Designing a nanobody against a bacterial HNH endonuclease

The target, a bacterial HNH endonuclease: MAKGYKANKERQEDIGTFGKAIGKRAGFKCEWCESKEDLRVWDHQPDLPPAMETLAMLCRQCRELADDRKADANELRSIRNALWSDIPAVAEGAAKVLAQCKESWVRDAIEQSFIDESLKAELLARSQIWK

The starting nanobody, numbered sequentially along its chain: QVQLVESGGGSVQAGGSLRLSCAASGSTSSIYTMGWFRQAPGKEREGVAALGTFFDDTYYADSVKGRFTVSLDNAKNTVYLQMNSLKPEDTALYYCAAALSFDISSFDEELYDYWGQGTQVTVSA

This is the structural model for those sequences.
């Protein structure tokens, strides 16, 4: 409790220093699905110091997907293009959500992406039931 | 945690001007939107003006466009609402609000994470 509160407060201040740059990079749109609704900075790697490559601007719907809500087919299609980003928070975050779906187009997209090879192998190995 | 303290309210005759201030303190580096809301007696609270803290974009309710100006002093973490050509219908309790969201145009109260206690503005005929 106290330890988490102190770390969270200090981290929130650090993340805040990136807000302007993240907003400019994102063009004021969700970096996964391009929605403009309730955009907030999202932290892909809470165990690492905040950085441009670990932070993304996400809408409410995509933040819910990142918090393990099950995605429907339209939501998966709406975030597919995020895999082509060279920003890990964008591409790797989206890949983890996409890997919920066992459609062949998802496997192909992850295989063709430039995300970390170890993560790619992990996501594709868990997907033994690909269509 | 963020604390918001409004000041500058008061009484003025119609046609007059007032400037409200909202000083923000605490963990303010993640505050991306500042807004002003107002509530007249017996009415629902409504949005008045909003400002993006890093890009200085602004959004106004139709009823105040051209008369009210929202602005930001980053050095003091203070948002101002300059209210000119005041009318009796501008009489209300004015609230400052702050959000972690970048959305300035909805006036959706649920997007605002922190609220001040309000400052009274009274405009007499």
């Amino acid at each position: 409790m106290a330890k988490g509160y102190k770390a969270n407060k200090e981290r929130q201040e650090d993340i805040g220093t990136f807000g302007k740059a993240i907003g400019k990079r994102a063009g004021f749109k969700c970096e996964w699905c391009e929605s403009k609704e309730d955009l907030r900075v999202w932290d892909h790697q809470p165990d690492l110091p905040p950085a441009m490559e670990t932070l993304a601007m996400l809408c409410r719907q995509c933040r819910e997907l990142a918090d393990d809500r099950k995605a429907d087919a339209n939501e998966l299609r709406s975030i597919r293009n995020a895999l082509w980003s060279d920003i890990p928070a964008v591409a790797e975050g989206a890949a983890k959500v996409l890997a919920q779906c066992k459609e062949s187009w998802v496997r192909d997209a992850i295989e063709q992406s430039f995300i970390d090879e170890s993560l790619k192998a992990e996501l594709l190995a868990r997907s033994q039931i690909w269509k | 945690q963020v604390q918001l303290v409004e000041s500058g309210g008061g009484s003025v005759q119609a046609g007059g001007s007032l400037r409200l201030s909202c000083a923000a303190s605490g963990s303010t580096s993640s505050i991306y939107t500042m807004g002003w809301f107002r509530q007249a007696p017996g009415k629902e609270r409504e949005g008045v003006a909003a400002l993006g803290t890093f890009f200085d974009d602004t959004y106004y309710a139709d009823s105040v466009k051209g008369r009210f100006t929202v602005s930001l002093d980053n050095a003091k973490n203070t948002v101002y609402l300059q209210m000119n050509s005041l009318k009796p219908e501008d009489t209300a309790l004015y609230y400052c609000a702050a959000a972690l969201s970048f959305d300035i145009s909805s006036f959706d109260e649920e997007l605002y994470d922190y609220w001040g206690q309000g400052t009274q503005v009274t405009v007499s005929a």

All structures here are computer models of target and binder together, and every binding outcome is a prediction from them, not a measurement.

1. What follows from alanine in place of Ser101 and tryptophan in place of Phe102, both in the binder's CDR3? The pair is expected to hurt greatly, and the model cannot place the binder reliably. Ser101 ordinarily hydrogen-bonds to target Asp38, while Phe102 nestles among target Gly19, Phe28, Leu39, Val41 and Met57. Alanine lacks the hydroxyl, and tryptophan may overfill that largely hydrophobic site. The starting design remains the template for the next step.

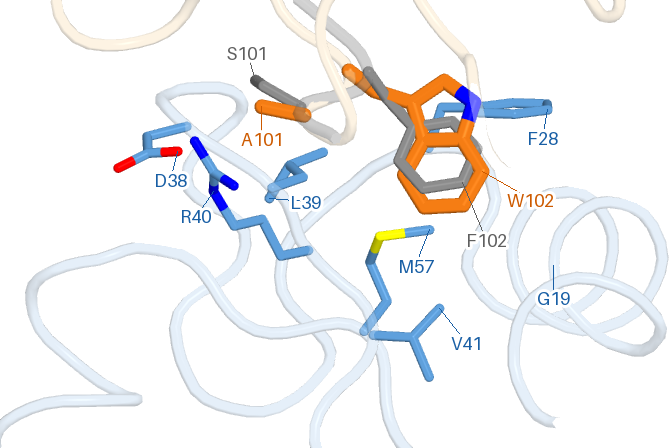
Tryptophan at 102 and alanine at 101 near target Phe28, Asp38, Leu39 and Met57, with old side chains gray, new ones orange and target residues blue. Throughout, dashed lines are the polar contacts of just the one model drawn; a bond that most other predictions lack is treated as absent in the text.

2. How does CDR3 fare with arginine in place of Leu100 and glutamate in place of Asp113? These mutations are expected to hurt severely, leaving no dependable binding position. In the template, Leu100 only grazes target Gln12, Leu39 and Arg40, and Asp113 forms a salt bridge with Arg40. A new arginine could repel that residue, or the longer glutamate could misalign the bridge.

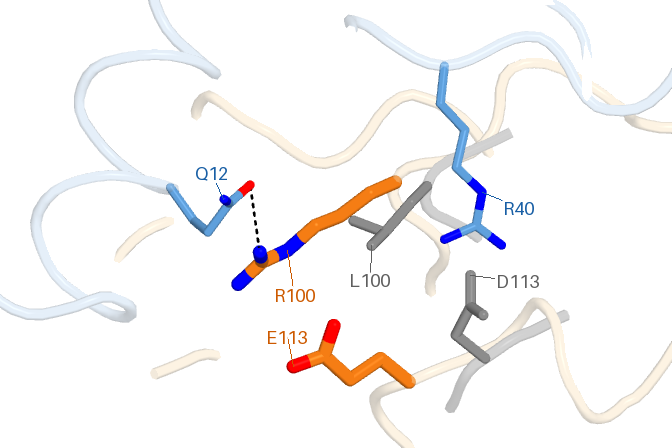
Arginine at 100 and glutamate at 113 beside target Gln12 and Arg40.

3. What about asparagine in place of Ser30 in CDR1, with tyrosine in place of Phe102? Expect this to hurt badly, with the binder's placement now uncertain. The template's Ser30 hydrogen-bonds to the backbone of target Gln12, and asparagine has a different reach. Tyrosine may push a polar hydroxyl into the greasy surroundings of Phe102. Either change could be responsible.

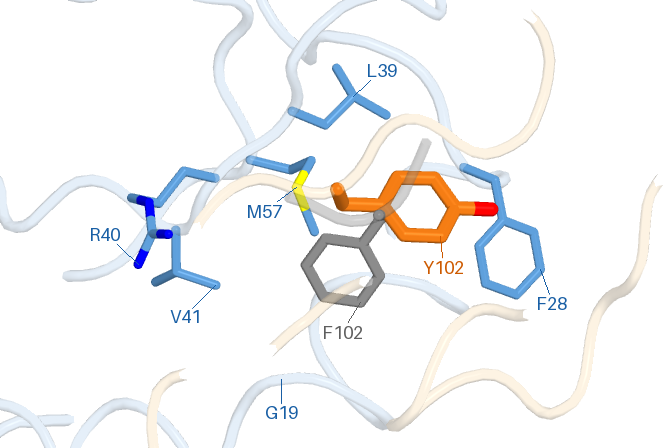
Tyrosine at 102 among target Gly19, Phe28, Leu39, Val41 and Met57.

4. What is the effect of tryptophan in place of Phe55 in CDR2 and aspartate in place of Ser101? They too are expected to hurt greatly, and no convincing complex emerges. The template's Phe55 lies against target Lys20, Lys24 and Phe28, where a larger ring might not fit. Aspartate at 101 would bring a negative charge to target Asp38, the serine's hydrogen-bond partner.

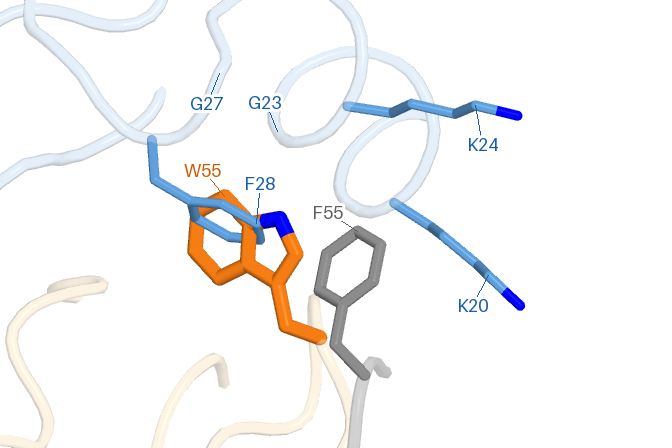
Tryptophan at 55 near target Lys20, Lys24 and Phe28, with the variant overlaid on the earlier design's pose.

5. What comes of aspartate in place of Ser29 in CDR1 and phenylalanine in place of Leu100? Together they are expected to help. Where leucine hardly reached the target, Phe100 rests against Lys9, Gln12 and Glu13 on a helix. Asp29 gives up serine's hydrogen bonds to target Glu13 and just brushes Gly16 and Thr17. The binder also shifts: its Gln1 gains a backbone hydrogen bond to Glu13, and its Ser30 trades the bond to Gln12 for contact with Glu13 and Gly16. The ring's broader contact is a plausible cause, though neither mutation is tested alone. This design becomes the template.

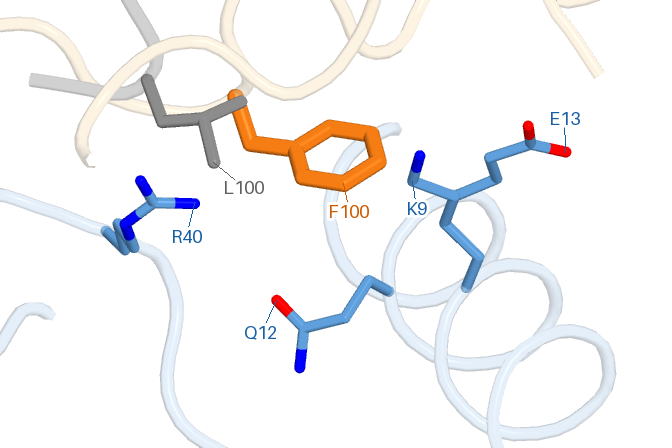
Phenylalanine at 100 with target Lys9, Gln12, Glu13 and Arg40.

6. What does glycine in place of Asp113 do by itself? It is expected to hurt heavily, and the model finds no trustworthy arrangement. In the template, Asp113 makes a backbone hydrogen bond to target Lys9 as well as its salt bridge with Arg40. Glycine removes the charge and may loosen the loop, so this aspartate appears to be an anchor.

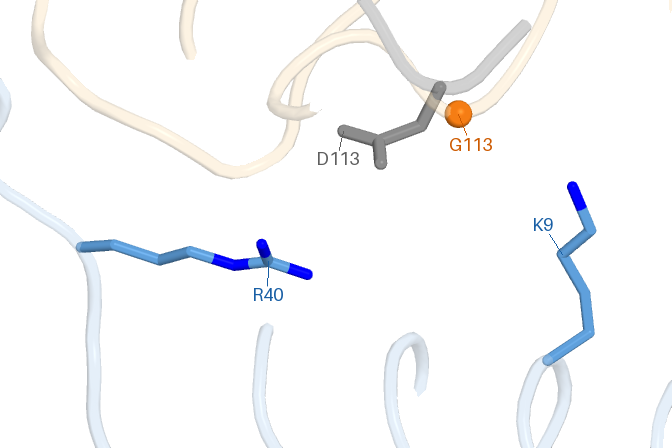
Glycine at 113 near target Lys9 and Arg40.

7. How do glutamate in place of Asp108 and valine in place of Tyr114 affect CDR3? The expectation is that they hurt greatly, with no clear docking position. The template's Asp108 forms a salt bridge with target Arg60, and its Tyr114 leans on target Lys9 while hydrogen-bonding to Glu13. Glutamate keeps the charge at a longer reach, whereas valine offers neither ring nor hydroxyl, making it the likelier culprit.

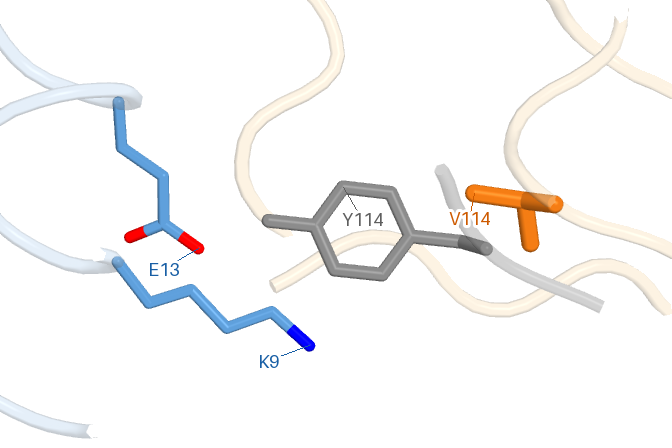
Valine at 114 near target Lys9 and Glu13.

8. What happens with isoleucine in place of Phe54 in CDR2? This single mutation is expected to hurt a great deal. Phenylalanine spans target Lys20, Lys24 and Phe28. Isoleucine keeps Lys20 and Phe28 but misses Lys24, and the binder's Phe100 loses touch with target Gln12. Being hydrophobic is apparently not enough here, and a broad, flat ring seems to cover the lysines' carbon chains better.

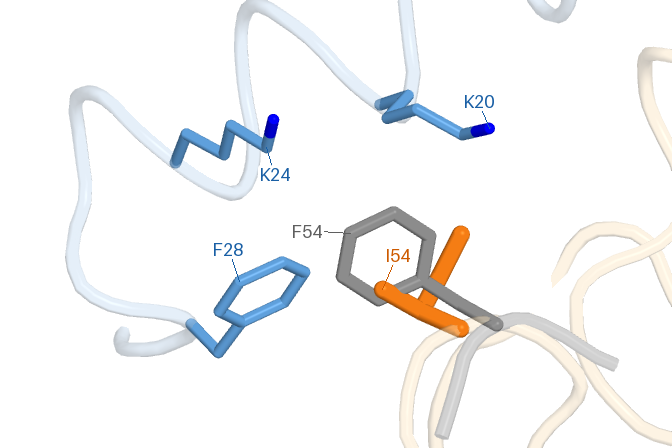
Isoleucine at 54 with target Lys20, Lys24 and Phe28.

9. What results from phenylalanine in place of Tyr32 in CDR1 and aspartate in place of Tyr114? Both together are expected to hurt severely, and the binder has no settled position. The template's Tyr32 lies over target Gly16 and Gly19 and hydrogen-bonds to their backbone, which phenylalanine's side chain cannot do. Aspartate at 114 sheds the ring beside target Lys9 and may repel Glu13.

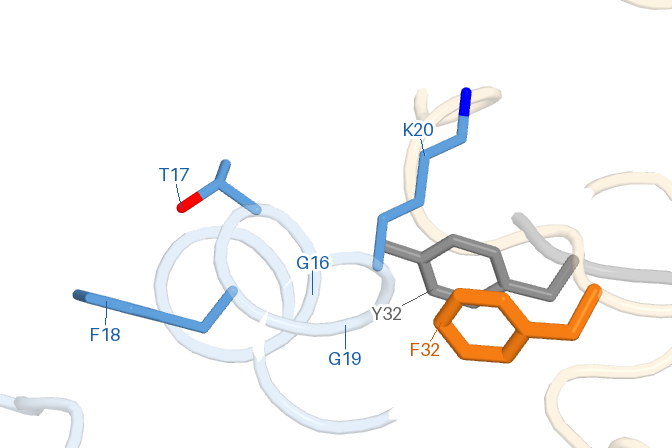
Phenylalanine at 32 beside the target stretch from Gly16 to Lys20.

10. How does CDR1 respond to lysine in place of Ser27 and histidine in place of Ser30? The combination is expected to hurt badly, and its placement is unreliable. In the template, Ser27 hydrogen-bonds to target Glu13, and Ser30 sits against Glu13 and Gly16. Lysine should suit an acidic neighbor, so crowding by histidine is the more natural suspect, though this step cannot separate them.

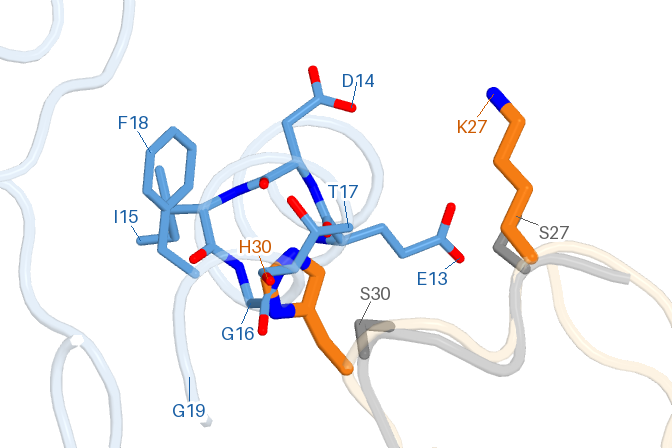
Histidine at 30 and lysine at 27 along target Glu13 to Gly19, with the variant overlaid on the earlier design's pose.

11. What about threonine in place of Tyr32 and tyrosine in place of Ser101? These are expected to hurt greatly, again without a credible complex. Threonine is probably too short to reach the target glycines that Tyr32 contacts. The template's Ser101 hydrogen-bonds to target Asp38 and the Leu39 backbone while touching Arg40, a close fit that may not admit a ring.

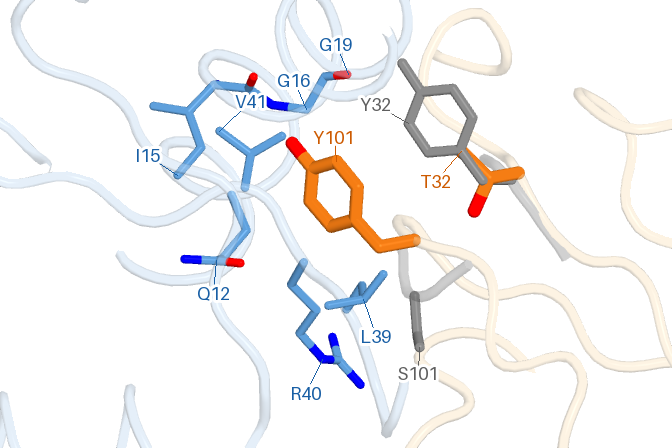
Tyrosine at 101 and threonine at 32 near target Gly16, Gly19, Leu39 and Arg40, with the variant overlaid on the earlier design's pose.

12. What does tyrosine in place of Ser30 do alone? It is expected to hurt sharply, leaving the binding position unresolved. Serine fits against the target helix at Glu13 and Gly16, where there is probably little spare room. That reading also fits the results with asparagine and histidine, each larger than serine.

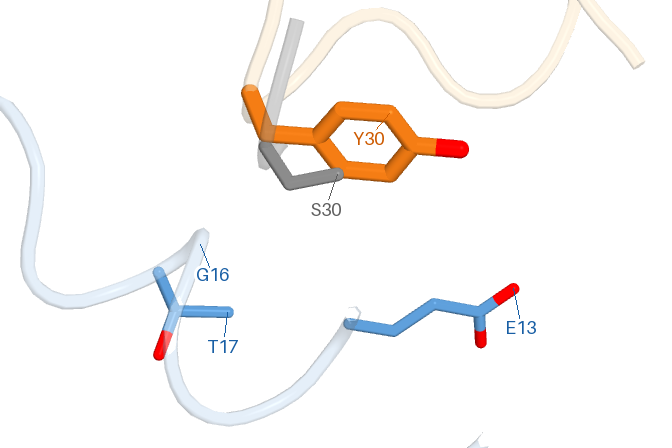
Tyrosine at 30 beside target Glu13, Gly16 and Thr17.

13. How does CDR3 do with tyrosine in place of Phe100 and tyrosine in place of Leu111? The pair is expected to hurt greatly. Tyr111 keeps leucine's contacts with target Asp38 and Arg40, adding a hydrogen bond to Glu37 and contact with Arg60. Tyr100, however, loses phenylalanine's close fit against the helix, and the binder's Ser30, Tyr32 and Tyr114 each lose contact there too. Gains around target Glu37 apparently cannot offset a looser hold on the helix.

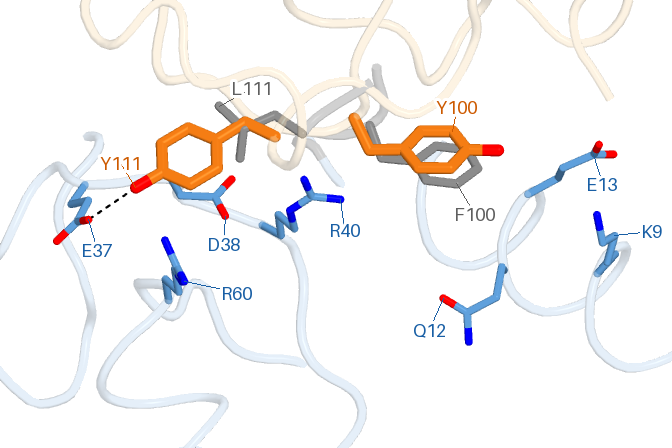
Tyrosines at 111 and 100 with target Lys9, Gln12, Glu13, Glu37, Asp38 and Arg60.

14. What follows in CDR2 from aspartate in place of Phe55 and serine in place of Asp57? They are expected to hurt, though less than the earlier setbacks. Phe55 meets the ring of target Phe28, whereas aspartate makes no lasting contact, and neither residue at 57 engages the target. The binder's Phe54 also loses target Lys24, and its Tyr114 loses Lys9. The missing aromatic contact is the likely cause.

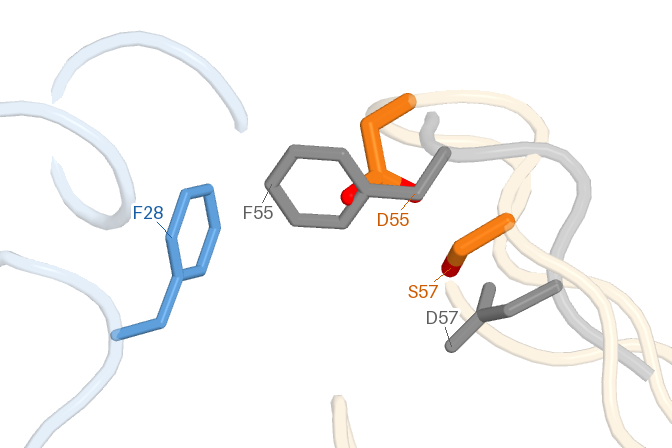
Aspartate at 55 and serine at 57 with target Phe28.

15. What is the effect of arginine in place of Ser27? This mutation is expected to help. Serine offered target Glu13 a hydrogen bond, while arginine stays against that residue and forms salt bridges with both Glu13 and Asp14. Its long, positive side chain seems well matched to this acidic patch. Lysine's poor showing in step 10 may therefore reflect the accompanying histidine, or a preference for arginine's broader charged group. The Arg27 design becomes the template.

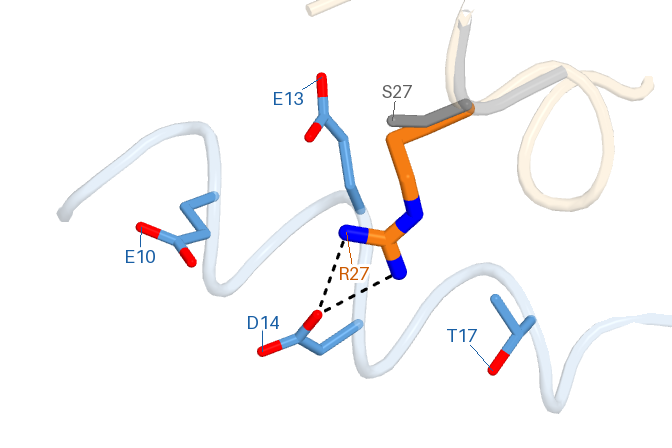
Arginine at 27 with target Glu10, Glu13, Asp14 and Thr17.

16. What comes of tyrosine in place of Phe55 and leucine in place of Tyr114? Expect them to hurt considerably. Tyr55 still meets target Phe28, but Leu114 keeps neither of tyrosine's contacts with target Lys9 and Glu13. The binder's Gln1, Ser30 and Tyr32 also lose contacts along that helix. This points toward position 114, although every replacement there comes with a second mutation.

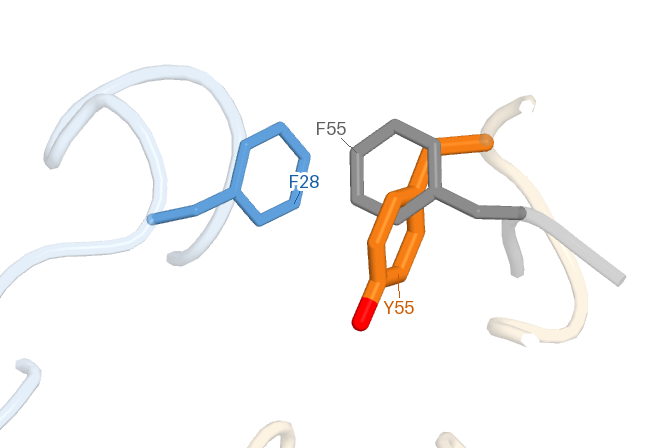
Tyrosine at 55 beside target Phe28.

17. How does CDR3 fare with serine in place of Ala99 and asparagine in place of Asp103? These mutations are expected to help. Ser99 just reaches target Arg40, where alanine had no steady contact. Asp103 lay against target Asp38 and bonded to its backbone, whereas Asn103 pairs backbone to backbone with Asp38 and hydrogen-bonds to the Lys36 backbone. Removing a negative charge beside this acidic loop plausibly eases repulsion. Target Arg40 also gains contact with the binder's Phe100 and a hydrogen bond from Ser101. The template now carries both mutations.

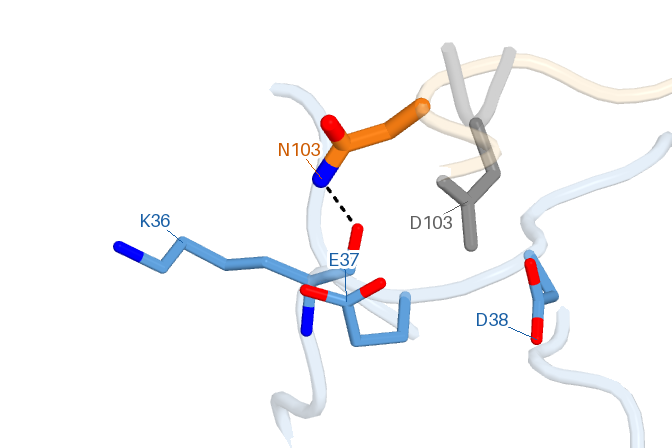
Asparagine at 103 with target Lys36, Glu37 and Asp38.

18. What happens with serine in place of Arg27 and aspartate in place of Asn103? Restoring these original residues is expected to hurt greatly, and the model no longer places the binder reliably. Serine cannot form arginine's salt bridges with target Glu13 and Asp14, and aspartate returns a negative charge beside target Asp38. Ser99 is still present, so it apparently cannot sustain the gains without them.

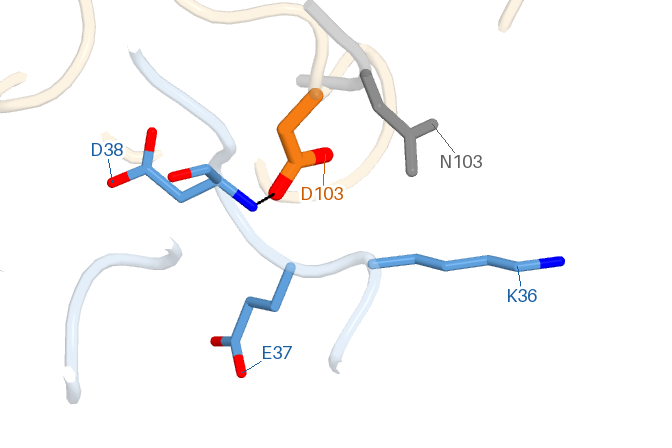
Aspartate at 103 near target Lys36, Glu37 and Asp38.

The best design comes from step 17, carrying Arg27, Asp29, Ser99, Phe100 and Asn103. Its modeled interface is confident, and it is predicted to bind far better than the starting nanobody.

Its sequence: QVQLVESGGGSVQAGGSLRLSCAASGRTDSIYTMGWFRQAPGKEREGVAALGTFFDDTYYADSVKGRFTVSLDNAKNTVYLQMNSLKPEDTALYYCAASFSFNISSFDEELYDYWGQGTQVTVSA

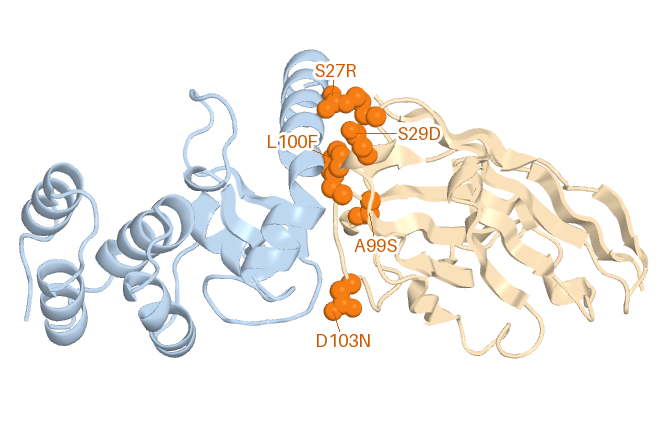
The whole final complex, with the target pale blue, the binder pale orange and side chains that differ from the start as orange spheres.

Along the target helix from Lys9 to Lys20, the predictions favor arginine at binder position 27 for the acidic Glu13 and Asp14, a small serine at 30, and phenylalanine at 100. They also favor tyrosines at 32 and 114, which combine ring contact with hydrogen bonding. Around target Phe28, they favor keeping the binder's Phe54, Phe55 and Phe102, the last also pairing with the backbone of target Leu39.

Beside target Asp38 and Arg40, the preferred binder residues are small or moderate in size, neutral and polar: Ser101 and Asn103. Negative charge belongs opposite the target's arginines, with binder Asp113 facing Arg40, and Asp108 and Glu110 facing Arg60.

The clearest things to avoid, each tested alone, are a bulky ring at 30, trading the ring at 54 for isoleucine, and stripping the side chain from 113. With less certainty, since the mutations come in pairs, the predictions also disfavor enlarging Phe102, replacing Tyr32 or Tyr114, and placing acidic side chains beside target Asp38.